# A nanobody against a bacterial YgjP-like metallopeptidase domain

The starting nanobody lies across the target's helices and an adjoining loop. The target is a bacterial YgjP-like metallopeptidase domain-containing protein. Nothing here is measured: both structures and effects on binding are computed.

Target sequence: MSNKEFKDRVLSWAKIINVNPKEIQIRKMKRKWASCSSNGRLSFNEELLCQSLEFIDYVIVHELLHLRYPTHNKMFKLMLDIYLKEAEKIK

Starting binder: QVQLQESGGGLVQPGGSLRLSCAASGSDDDYWTLGWYRQAPGKQREQVATILGPSLTSYADSVKGRFTISRDNAKNTVYLQMNSLKPEDTAVYYCNAYDLDSLEMDGNSWGQGTQVTVSS

Predicted starting complex, target first:
Amino acid sequence: MSNKEFKDRVLSWAKIINVNPKEIQIRKMKRKWASCSSNGRLSFNEELLCQSLEFIDYVIVHELLHLRYPTHNKMFKLMLDIYLKEAEKIK
Amino acid sequence: QVQLQESGGGLVQPGGSLRLSCAASGSDDDYWTLGWYRQAPGKQREQVATILGPSLTSYADSVKGRFTISRDNAKNTVYLQMNSLKPEDTAVYYCNAYDLDSLEMDGNSWGQGTQVTVSS
């Protein structure tokens, strides 16, 4: 998946979830697949672009949900499950 | 720390079936990726099947249509139903758990493995 295709996919998910990331970065990361800053900047490991679509969508939805739910509480996990089921439908 | 216990391996004839189980303990978090990997003698460990979250599955091409992964969230247990077994399925099968909350690239835990042998 190209950088442009990946960013377009992030923005498509952001529209579905109704959040607005301040910035989307693709960069080399040593320890994590992605991170979300308190300012709403999403950083994605460039190695993520070579993973399965299922894992890519998981990581994207996970990070976008942090823009609304800063912790992995029960609401975060419930909403994550709902959107991952939507990803299954649009395969 | 997640602890993984596999069971259900054994010796089976070609065309036969086995069901592997993997019980996960030591975590109160429902958002682990659980999966099955296998390693045949002289080969590298390869993915067989994974389940992400409650229902998002992925399979190796070599097992599609023959193997089914499923999850019982109440028991924190993942199953691998293996049908139409072939000699090339002979391997040690490992249960794997990945902590999806951490997004750490090294966030994997492994079971000790269970032997599956398919011979005529």

Numbering runs sequentially along each chain, without an antibody scheme, and all edits are in the binder. Its CDR1 and CDR2 loops rest against target helices. CDR3 reaches target Y58 and H62 and forms backbone hydrogen bonds with the loop carrying target R31 and W33.

## T to N at position 33

In CDR1, T33 has no lasting contact with the target. Predicted binding is essentially unchanged. N33 finds no partner either, and although binder L103 now touches target Y58, the starting design remains the running best.

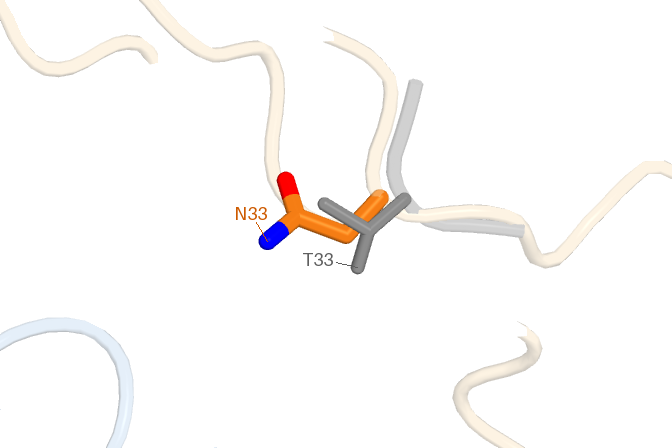
T to N at position 33, with the old side chain gray and the new orange; target residues, blue in these close-ups, are too distant to appear. Here and below, any dashes link polar atoms that lie close in one sampled model; the text goes by what most predictions agree on, which may be fewer bonds.

## D to E at position 29, S to R at 55, L to M at 103

Binder D29 grazes target K77, and binder S55 grazes target K85 and E88. In CDR3, L103 lies against target V59, H62 and E63, its backbone bonded to that of target W33. The mutant's predicted binding is weaker. It has no reliable modelled pose, so the responsible edit is unclear.

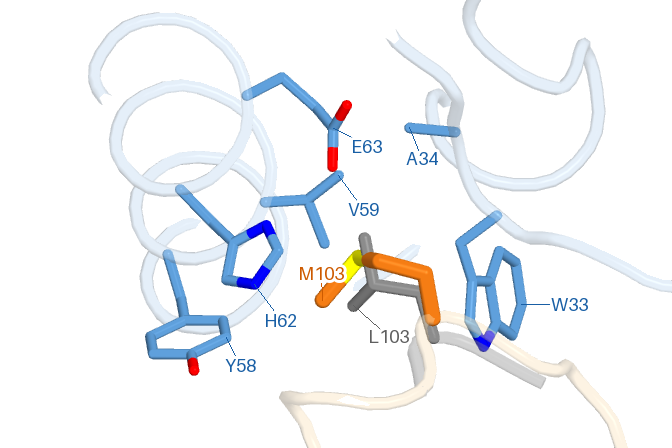
L to M at position 103, with target W33, V59, H62 and E63.

## D to V at position 29, L to N at 52

Binder D29 sits at the fringe, while L52 in CDR2 rests on target F55. Predicted binding weakens, and the mutant cannot be placed with confidence. Polar asparagine may be a poor partner for the F55 ring, though losing an acid near target K77 could also matter.

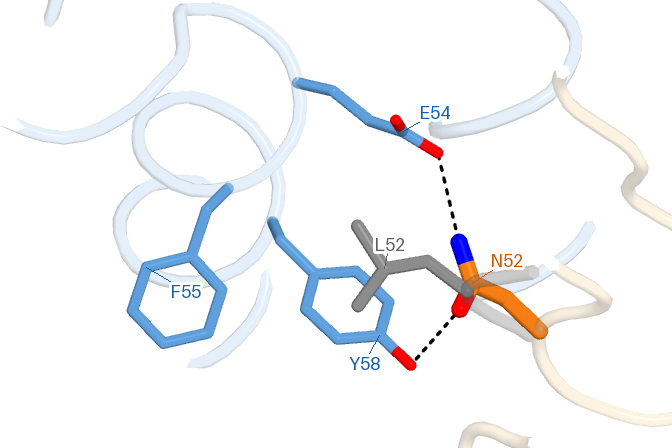
L to N at position 52, with target E54, F55 and Y58.

## M to D at position 105

In CDR3, M105 lies along target R31, K32 and W33, with a backbone bond to R31. This single edit makes predicted binding far weaker and leaves the pose uncertain. Aspartate is probably too short to cover that loop, and nearby target E47 may repel it despite the basic residues alongside.

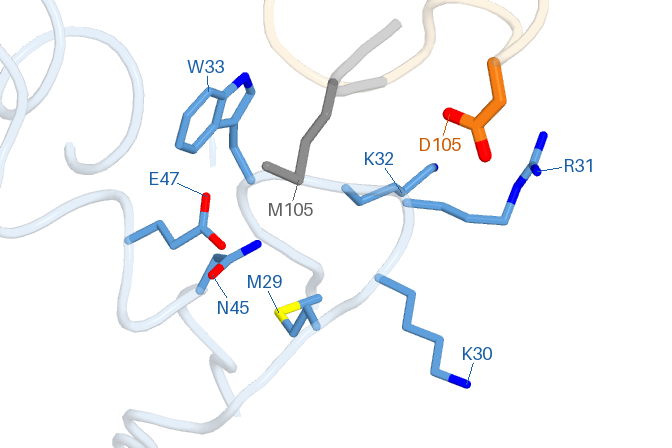
M to D at position 105, overlaid on the earlier pose, with target R31, K32, W33 and E47.

## L to F at position 52, P to Y at 54, L to Y at 56

In CDR2, L52 touches target F55, P54 skims target K85, and L56 touches target E54. Predicted binding is far stronger, and the mutant becomes the running best.

Binder F52 spans target E54, F55 and Y58, while binder Y56 reaches target E54, L84, A87, E88 and K91. Binder Y54 only brushes target D81. The backbone of binder T57 gains hydrogen bonds to target E88 and K91. Broad rings plausibly fill the space between the helices better than leucines, although no edit is isolated.

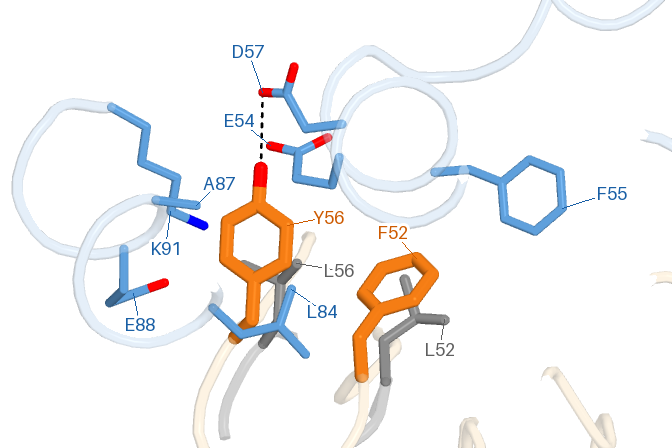
L to Y at position 56 and L to F at 52, with target E54, F55, L84, A87, E88 and K91.

## F to T at position 52, Y to N at 56

Binder F52 and Y56 cover the helical surface from target F55 across to K91. With both replaced, predicted binding is much weaker. No dependable pose emerges, but small polar side chains would presumably leave this surface uncovered.

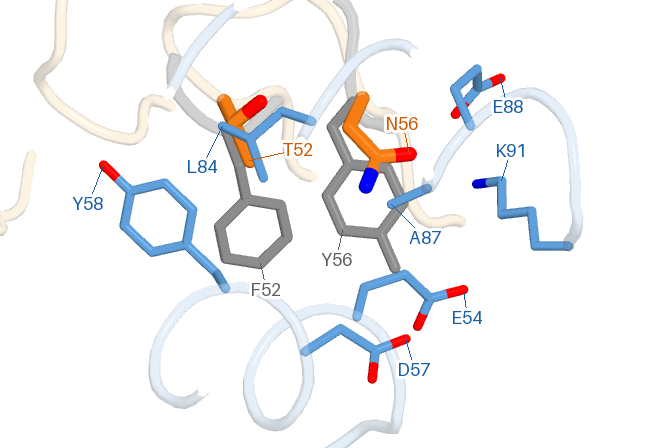
Y to N at position 56 and F to T at 52, overlaid on the earlier pose, with target E54, Y58, L84 and E88.

## F to Y at position 52, S to G at 58, L to I at 103

Binder F52 contacts target E54, F55 and Y58, binder S58 hydrogen-bonds to target E54, and binder L103 lies beside target H62. Predicted binding holds about level, so the running best stays.

Binder Y52 keeps the ring's partners, while G58 nearly loses touch with target E54. Binder I103 retains the backbone bond to target W33 and lies against W33, A34 and H62. The conservative swaps appear tolerable here, and the serine's bond dispensable.

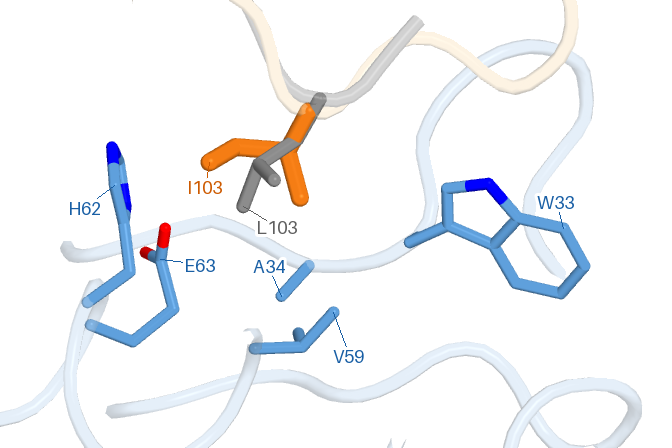
L to I at position 103, with target W33, A34 and H62.

## Y to R at position 31, Y to Q at 54

Binder Y31 rests on target K77 and L80, and binder Y54 just reaches target D81. There is little difference in predicted binding, and neither edit is kept. Binder R31 keeps only target K77, while Q54 settles against target D81. Neither tyrosine seems essential.

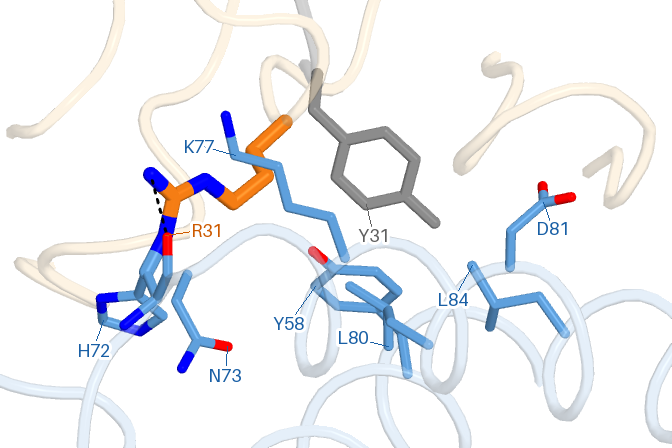
Y to R at position 31, with target K77, L80 and D81.

## M to K at position 105

Binder M105 still lines the target loop from R31 to W33. Predicted binding stays about the same, and the edit is not adopted. Binder K105 preserves those contacts and adds a salt bridge to target E47. Its long chain probably stands in for methionine, while the cost of shedding water may offset the charge pairing.

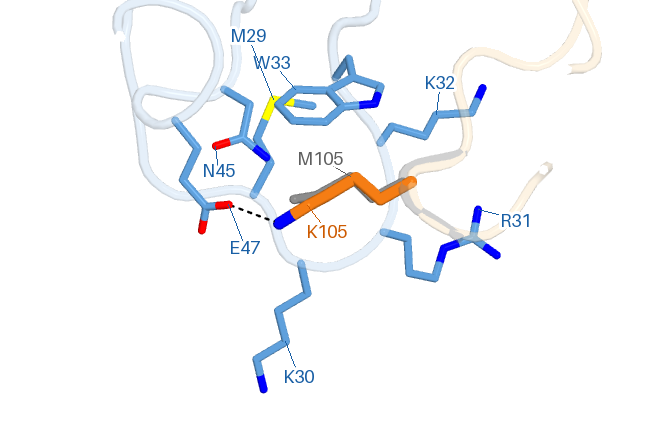
M to K at position 105, with target R31, K32, W33 and E47.

## T to N at position 33, M to K at 105

In the running best, binder T33 lightly touches target Y58, and M105 lies along the target loop. Together the edits give stronger predicted binding, and both are carried forward.

Binder N33 now rests on target Y58 and hydrogen-bonds to it, while K105 pairs with target E47. Neither edit helped alone, but asparagine was tried before CDR2 changed. The altered loop may bring it within reach of Y58, or the edits may need each other.

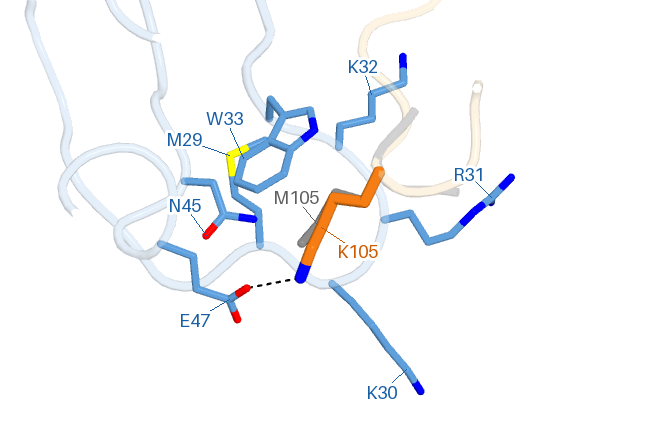
M to K at position 105, beside target E47 and the loop residues R31, K32 and W33.

## F to V at position 52, T to I at 57, L to I at 103

Binder F52 covers target F55 and its neighbours, T57 bonds through its backbone to target E88 and K91, and L103 touches target A34, H62 and E63. The mutant is predicted to bind far more weakly.

Binder V52 loses target F55, I57 loses the bond to target E88, and N33 lets go of target Y58. Binder I103 keeps its backbone bond, and CDR3 gains others. Since isoleucine at 103 was tolerated earlier, the CDR2 edits are likelier causes, especially the lost ring.

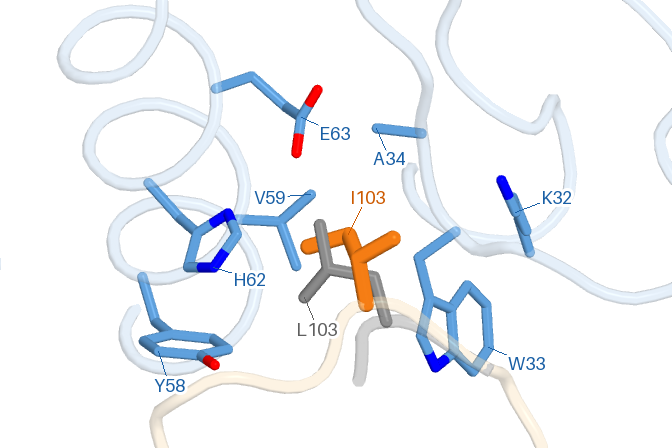
L to I at position 103, with target K32, W33, A34, V59 and H62.

## Y to N at position 54, S to R at 58, K to L at 105

Binder Y54 touches target D81, S58 bonds to target E54, and K105 pairs with target E47. Predicted binding is weaker.

Binder N54 gains hydrogen bonds to target D81, and R58 forms a salt bridge with target E54. Binder L105 holds the loop but cannot pair with target E47, and binder E104 leaves target K32. These contacts do not clearly explain the decline; added polar bonds need not bring a net gain.

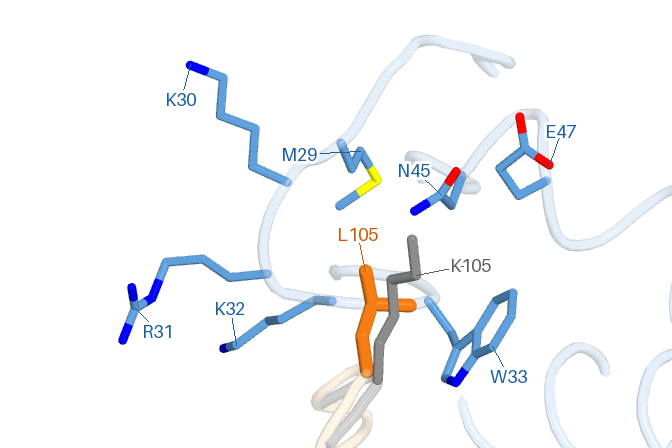
K to L at position 105, with target R31, K32, W33 and E47.

## L to D at position 103

Binder L103 sits against target A34, H62 and E63 and shares a backbone bond with target W33. Changing it alone weakens predicted binding. Binder D103 loses all of these and merely grazes target K32. A carboxylate is probably costly to bury beside acidic E63, and the backbone bond seems to depend on a well-seated side chain.

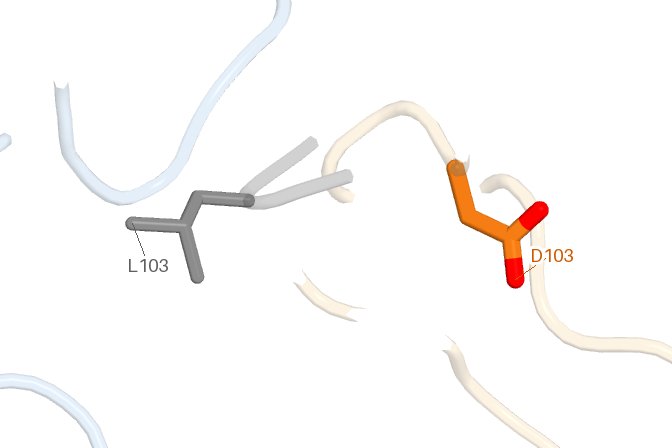
L to D at position 103, with the old binder overlaid on the new pose and no target residue near enough to draw.

## W to F at position 32, T to H at 57, L to S at 103

Binder W32 touches target L80, T57 makes backbone bonds to target E88 and K91, and L103 sits by target H62. The result is weaker predicted binding.

Binder H57 keeps those bonds and adds another to target E88, but F32 and S103 have no persistent contacts. Binder Y56 also loses its hydrogen bond to target D57. Lost hydrophobic packing at 32, 103 or both is a plausible cause.

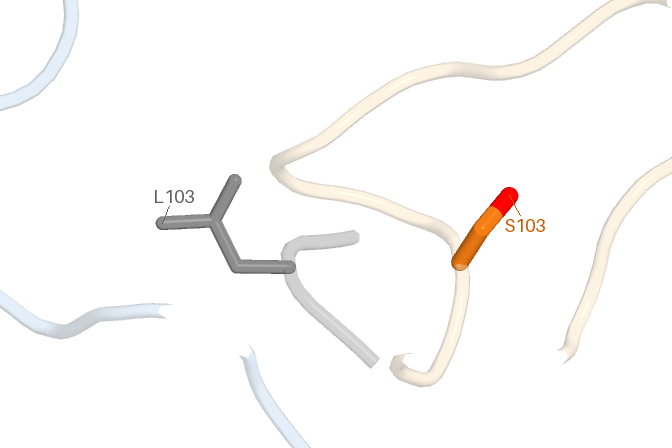
L to S at position 103, with the old binder overlaid on the new pose and no target residue in range.

## Y to H at position 56, Y to H at 98

Binder Y56 lies between the helices and hydrogen-bonds to target D57, while Y98 in CDR3 rests on target F55 and Y58. Predicted binding comes out weaker.

Binder H56 bonds to target E88 and the backbone of target E54 but loses target D57 and K91. Binder H98 makes no sustained contact. The smaller, more polar rings probably cover too little, though their separate effects are unknown.

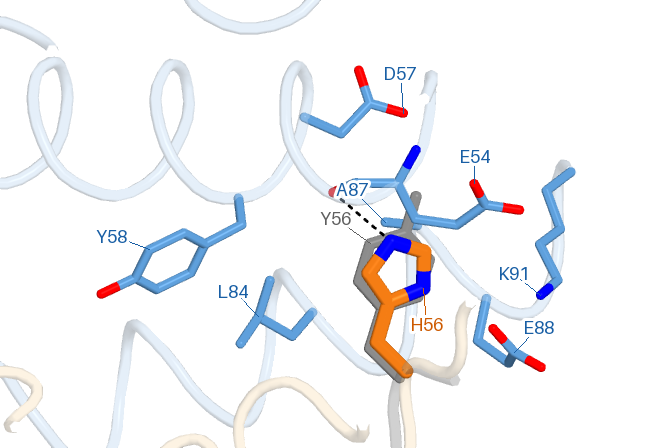
Y to H at position 56, with target E54, D57, L84, E88 and K91.

## T to Y at position 57

Binder T57 engages target E88 and K91 through its backbone. Predicted binding strengthens, making this mutant the running best. Binder Y57 keeps the same bonds, and binder S55 gains a hydrogen bond to target D81. The ring adds no evident contact, so it may act indirectly by settling CDR2.

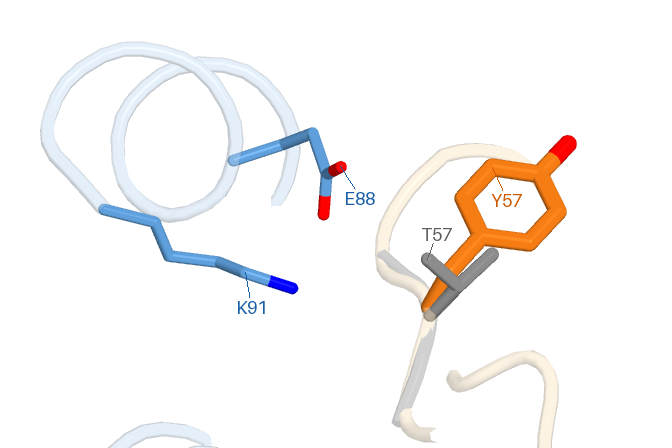
T to Y at position 57, with target E88 and K91.

## Y to F at position 57, L to P at 103

Binder Y57 bonds through its backbone to target E88 and K91, while L103 bonds to target W33 and touches H62 and E63. Predicted binding is far weaker.

Binder F57 keeps its bonds and leans on target E88, but P103 loses steady contact, and neighbouring CDR3 contacts rearrange. Proline is the likelier cause, since it lacks an amide hydrogen and restricts the backbone.

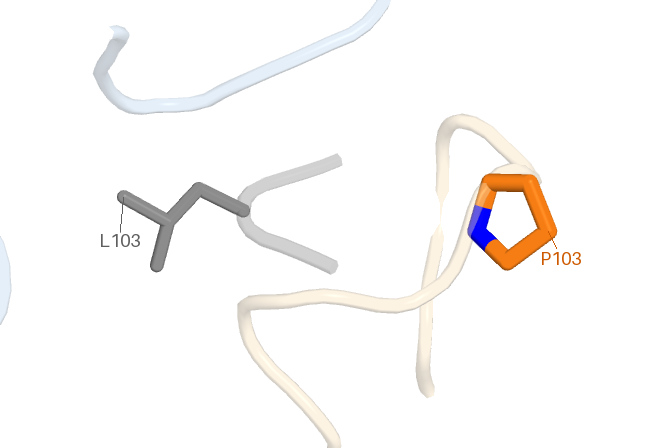
L to P at position 103, with the old binder overlaid on the new pose and no target residue close enough to show.

## The overall best design

The best design is the mutant with T to Y at position 57, which also carries N33, F52, Y54, Y56 and K105. Its modelled interface is confident, and its predicted binding is far stronger than at the start.

Final binder: QVQLQESGGGLVQPGGSLRLSCAASGSDDDYWNLGWYRQAPGKQREQVATIFGYSYYSYADSVKGRFTISRDNAKNTVYLQMNSLKPEDTAVYYCNAYDLDSLEKDGNSWGQGTQVTVSS

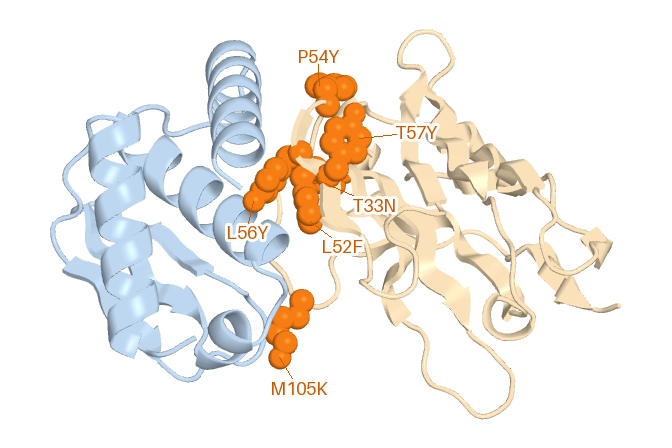
The final complex, with the target pale blue, the binder pale orange and side chains that differ from the start as orange spheres.

## What this target wants from a binder

Along the helices, the predictions favor aromatic side chains: F or Y at binder position 52 against target F55 and Y58, and tyrosine at 56 reaching from target E54 to K91. Tyrosine is also favored at 57, whose backbone bonds to target E88 and K91. Binder N33 and Y98 complete the contact around target Y58, and W32 meets target L80.

In CDR3, they favor leucine at 103, with isoleucine tolerated in one combination, and long methionine or lysine at 105, the latter alongside N33. Both positions hold their backbones against the target's R31 to W33 loop. Binder positions 31, 54 and 58 appear more permissive.

The clearest thing to avoid is aspartate at 103 or 105. Evidence from combined edits also argues against serine or proline at 103, small side chains at 52 and 56, and histidine at 56 and 98. Extra polar bonds do not, in these predictions, reliably make up for lost packing.